# Nanobody variants against a DUF2489 domain-containing protein

Target, a DUF2489 domain-containing protein from Gammaproteobacteria: MDVKDQEKIIDTCQSLVNDDINFIEGCRQLVSLRNQLNLENDSDFLPFVGVASETDGYPEPSIRENFSSDYLKRIDEEVSDYIALVRPSIVDACSALISKYKVL

Starting nanobody, numbered sequentially: DVQLVESGGGLVQAGGSLRLSCAASGFTFEYFIMSWGRQAPGKGREWVSGIGPRSDTTAYASSVKGRFTISRDNAKNTLYLQMNNLKPEDTALYYCAKFTISGGEFYYWGQGTQVTVSS

All structures and binding outcomes were computed from models of the complex rather than measured.

## 1. D56->F and T57->F

Once D56->F and T57->F were in the binder's CDR2, predicted affinity was far lower than for the starting design. D56 had grazed target P88, and T57 had rested against target L85. The candidate could not be placed reliably, so its contacts offered no explanation.

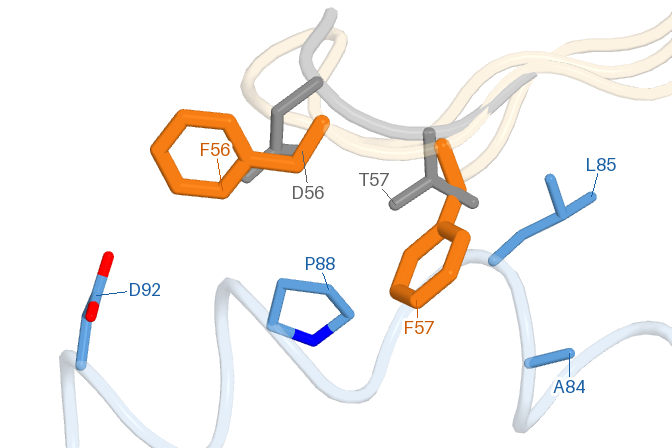
D56->F and T57->F overlaid on the earlier pose near target A84, L85, P88 and D92, with old side chains gray, new ones orange and target residues blue. Only one of the repeated predictions is pictured each time, with dashes for its possible hydrogen bonds; the text goes by what most predictions agree on, which may be fewer bonds.

## 2. F32->Y and F99->Y

When F32->Y and F99->Y were made, modelled binding fell sharply. In CDR1, F32 had contacted target G50 and E54, while F99 in CDR3 had lain against target E78, V79 and Y82. Each mutation added only a hydroxyl, which can be costly to bury, but no dependable pose emerged to test that explanation.

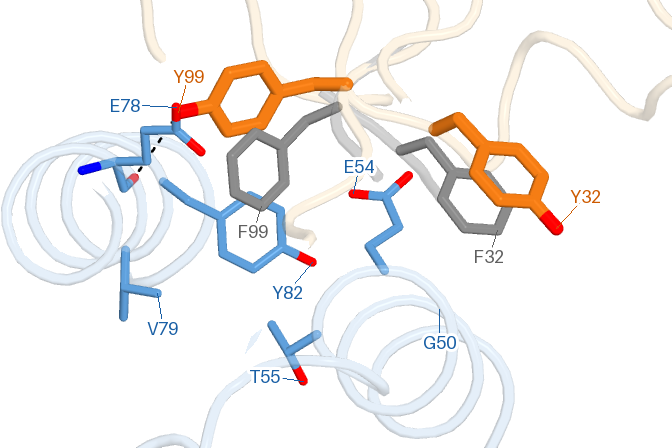
F32->Y and F99->Y with target G50, E54, E78, V79 and Y82.

## 3. F32->A

With F32->A, the candidate was predicted to rank far above the starting design and became the current lead. Alanine gave up the ring's packing against target G50 and E54, only brushing the latter. Binder K98 gained a salt bridge to E54, suggesting that the ring had obstructed this charge pair. Binder R54 and T57 also gained packing against target P88, while I33 lost target V86.

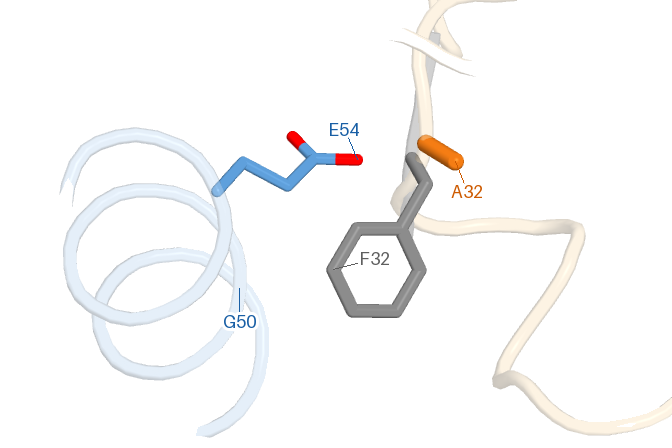
F32->A beside target G50 and E54.

## 4. T57->I and F106->G

After T57->I and F106->G were introduced, expected affinity was far below that of the current lead. T57 had touched target L85 and P88, and F106 had covered target Y71, R74, I75 and E78. Removing that ring plausibly contributed, although the new pose was too uncertain to interpret.

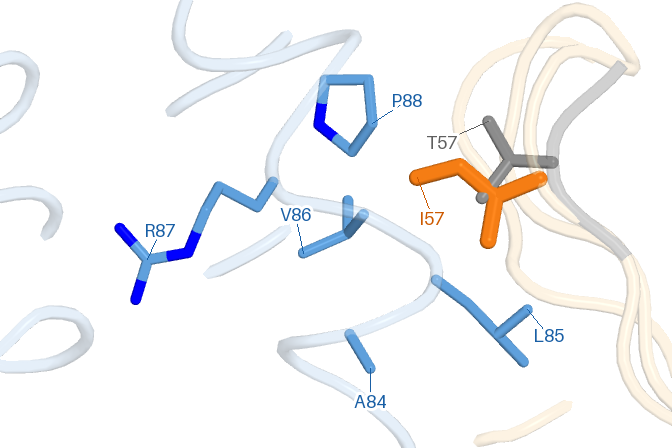
T57->I overlaid on the earlier pose near target A84, L85 and P88.

## 5. I33->V and R54->D

Making I33->V and R54->D raised predicted binding greatly, and both were carried forward. The smaller V33 kept target Y82 and L85 and added V86, while binder F99 gained packing against target V79. R54 had contacted target P88 and S89 and formed a salt bridge with D92; D54 instead made a backbone hydrogen bond to S89. A better fit against this hydrophobic patch may have outweighed the lost charge pair, but neither mutation was tested alone.

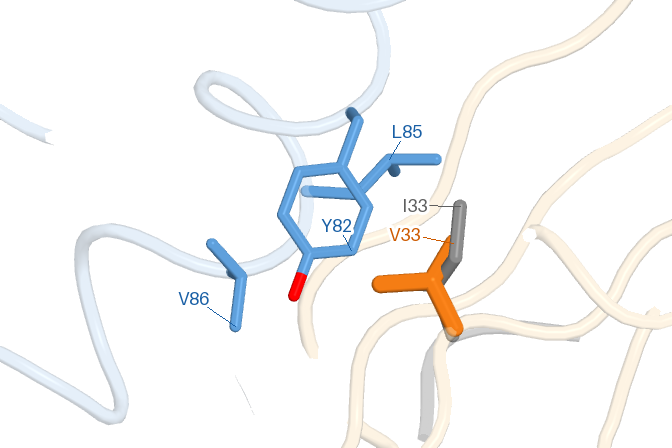
I33->V against target Y82, L85 and V86.

## 6. T100->Y and I101->Q

With T100->Y and I101->Q, the binder ranked far below the current lead in predicted binding. T100 had skimmed target E54, and tyrosine only skimmed S53 and E54. Q101 kept the backbone hydrogen bonds to target E54 and G57 and added bonds to Y71 and the Y58 backbone, but lost I75. Binder Y107 also lost its hydrogen bond to target E78. The new polar contacts apparently could not offset these losses.

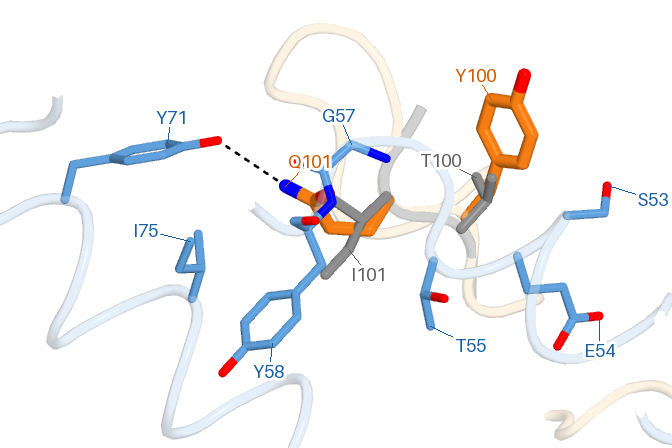
T100->Y and I101->Q with target S53, E54, G57, Y58, Y71 and I75.

## 7. T57->I and I101->L

Once T57->I and I101->L were in place, computed affinity was lower. Both positions kept their partners, and L101 added target Y58. Elsewhere, binder F99 lost target V79, and binder D54 sat near the similarly negative target D92. These indirect changes may explain the cost of two otherwise well-accommodated side chains.

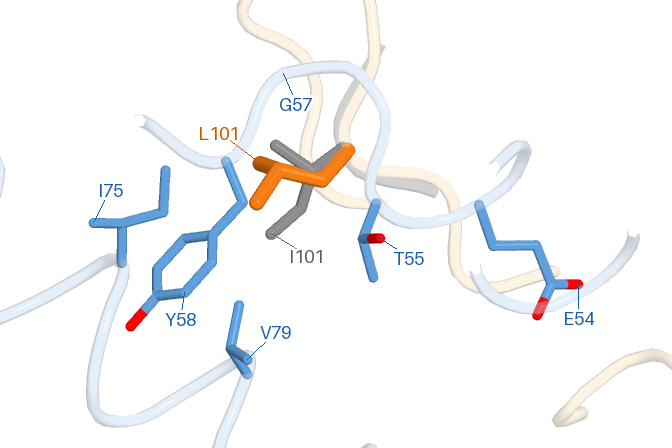
I101->L among target E54, G57, Y58, I75 and V79.

## 8. F99->Y and Y107->L

When F99->Y and Y107->L were combined, modelled binding dropped steeply. Y99 kept target Y82 and hydrogen-bonded to the E78 backbone, but lost the packing against E54, E78 and V79. Leucine could not reproduce the hydrogen bond from Y107 to target E78 and found no lasting partner. Binder I101 also lost target G57, and F106 lost target R74, suggesting a wider disturbance of CDR3.

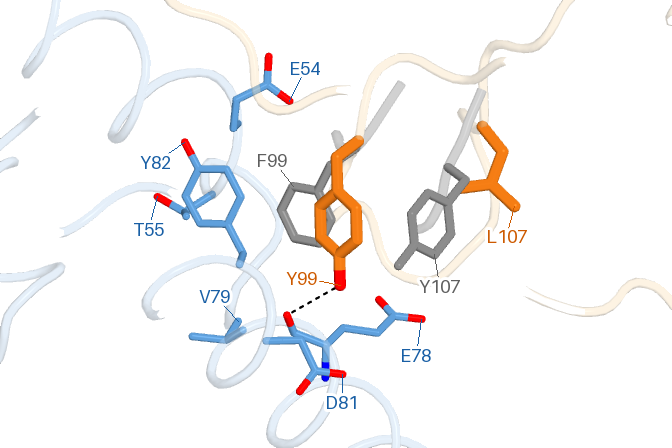
F99->Y and Y107->L near target E54, E78, V79 and Y82.

## 9. Y31->G and F106->Y

With Y31->G and F106->Y, the candidate was expected to bind far less well than the current lead. Glycine removed the ring that had covered target L46 and P47, leaving marginal contact with E54. Y106 retained target R74, I75 and E78 but not Y71, and binder D54 lost its bond to target S89. Reduced packing at either site could have been responsible.

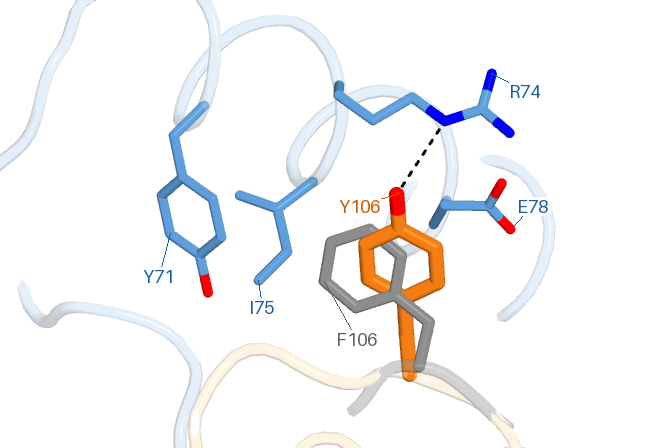
F106->Y with target Y71, R74, I75 and E78.

## 10. I101->N and F106->Y

After I101->N and F106->Y were introduced, predicted affinity was much lower. N101 kept only the backbone bond to target E54, losing G57 and I75, consistent with a site that preferred a nonpolar side chain. Y106 exchanged target Y71 and R74 for V79, and binder Y107 no longer hydrogen-bonded to target E78. The two mutations' effects could not be separated.

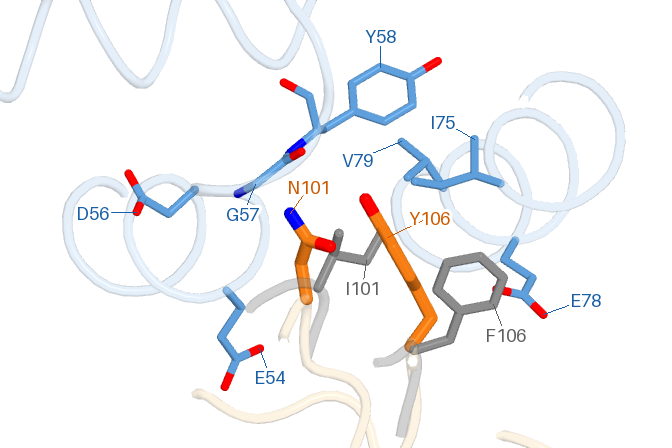
I101->N and F106->Y near target E54, G57, I75, E78 and V79.

## 11. F99->Y and F106->G

Making F99->Y and F106->G greatly reduced computed binding. Y99 held target E78 and Y82 but lost E54 and V79, while G106 made no persistent contact. Binder Y107 also disengaged from target E78, suggesting that the aromatic residues of CDR3 supported one another against this helix.

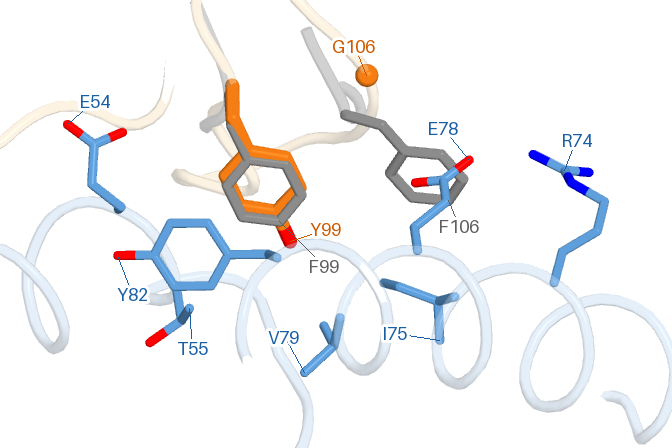
F99->Y and F106->G with target E54, R74, I75, E78, V79 and Y82.

## 12. F99->Y

With F99->Y alone, the binder was predicted to rank far below the current lead. Tyrosine hydrogen-bonded to the target E78 backbone but lost E54 and V79, and binder Y107 lost its packing against E78. Accommodating the hydroxyl probably displaced the ring. This mutation was sufficient for a large loss, consistent with every pair that had included it.

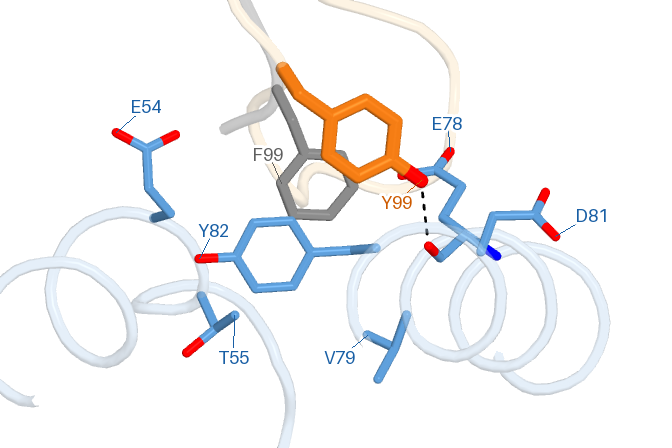
F99->Y among target E54, E78, V79 and Y82.

## 13. T57->M

Once T57->M was in the sequence, expected affinity was lower. Methionine met the same target residues as threonine, L85 and P88. As in candidate 7, binder D54 lay close to target D92, and F99 lost target V79. Extra bulk at position 57 may have shifted the binder without reaching new partners.

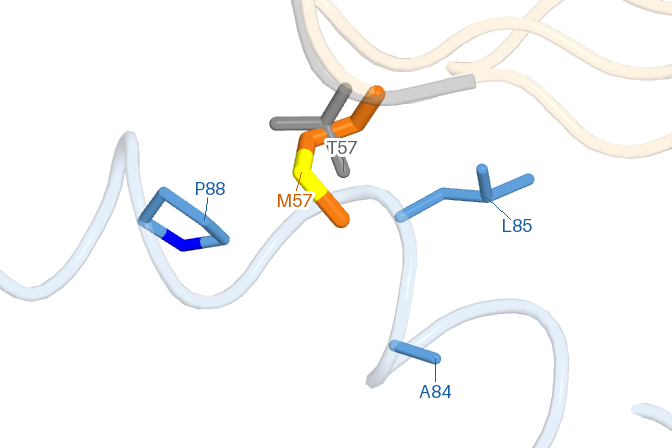
T57->M beside target A84, L85 and P88.

## 14. T57->L and K98->T

When T57->L and K98->T were made, modelled binding fell sharply. The binder adopted a different pose in which neither new residue held on to the target. Losing the salt bridge from K98 to target E54 was a plausible cause, although the packing of T57 against target L85 and P88 disappeared too.

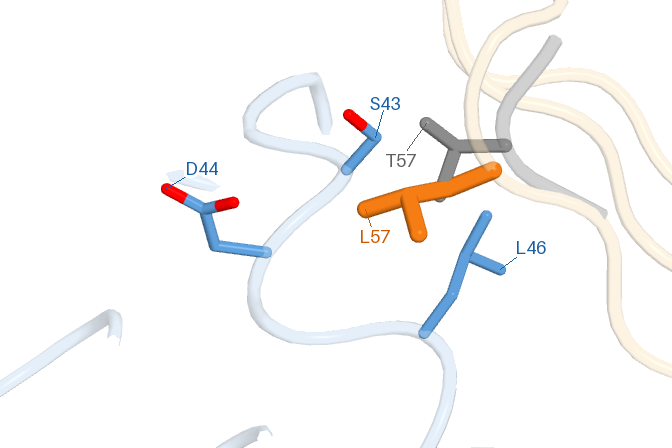
T57->L near target S43, D44 and L46, with the earlier binder overlaid on the new pose.

## 15. F106->G

With F106->G alone, the candidate ranked below the current lead in predicted binding. Broad contact with target Y71, R74, I75 and E78 shrank to a glancing one with E78, and binder Y107 lost its hydrogen bond there. The penalty was milder than in candidate 11, where F99->Y had also been present.

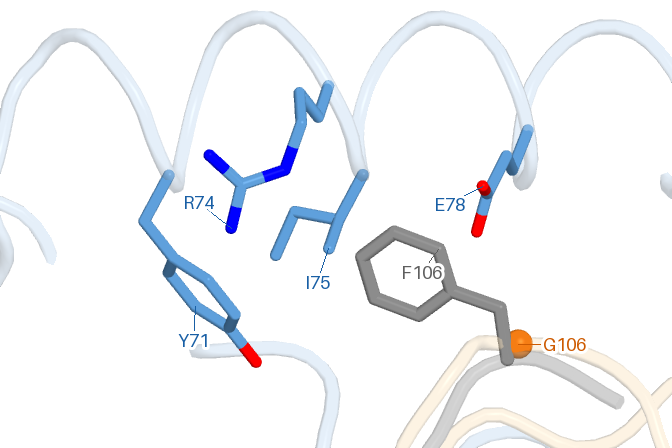
F106->G with target Y71, R74, I75 and E78.

## 16. T100->Q and G104->D

After T100->Q and G104->D were introduced, predicted affinity was higher, and the candidate became the current lead. Where threonine had hardly reached target E54, the longer glutamine lay against it and hydrogen-bonded to the S53 and E54 backbone. D104 contacted target Y71, which G104 had not engaged, and binder G103 added a backbone bond to it. Binder I101 gained target T55 but lost its bond to G57, and F99 lost target V79. The gains apparently prevailed, though neither mutation was isolated.

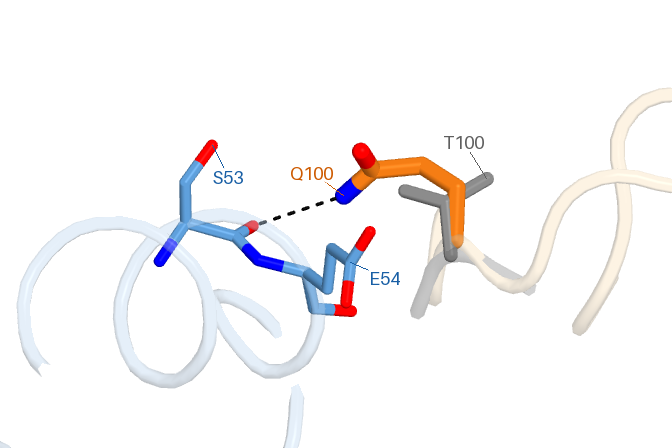
T100->Q beside target S53 and E54.

## Final design and target preferences

Candidate 16 was the best overall, with predicted binding far above the start. It carried F32->A, I33->V, R54->D, T100->Q and G104->D, and its interface was modelled with confidence.

Final sequence: DVQLVESGGGLVQAGGSLRLSCAASGFTFEYAVMSWGRQAPGKGREWVSGIGPDSDTTAYASSVKGRFTISRDNAKNTLYLQMNNLKPEDTALYYCAKFQISGDEFYYWGQGTQVTVSS

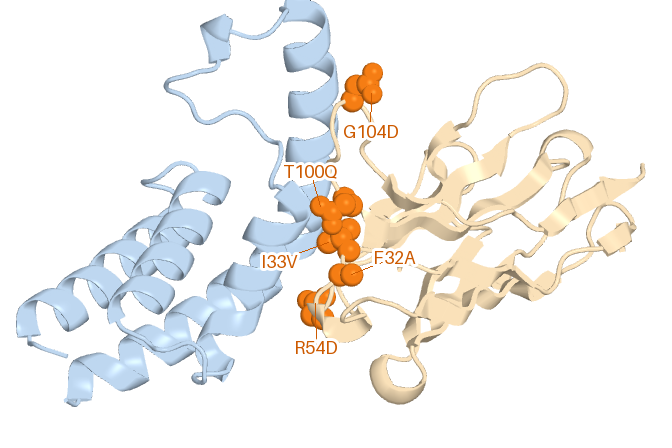
The final complex, with the target pale blue, the binder pale orange and side chains that differ from the start as orange spheres.

The predictions favored a CDR3 with a nonpolar core: F99 against target E54, E78 and Y82, I101 against the target's G57–Y58 loop and I75, and F106 across target Y71, R74, I75 and E78. Around it, they favored a positive K98 and a hydrogen-bonding Q100 at target E54, Y107 bonded to target E78, and D104 beside target Y71. Outside CDR3, the ring of Y31 covered target L46 and P47, while compact V33, P53 and T57 lined the target helix from Y82 to S89. A small residue was preferred at binder position 32, and the salt bridge from R54 was dispensable when V33 was present.

The clearest changes to avoid in the binder were a hydroxyl on F99, removal of the F106 ring and extra bulk at position 57. On the weaker evidence of paired mutations, the predictions also disfavored polar residues at 101, tyrosine at 106, and the loss of Y31, K98 or Y107.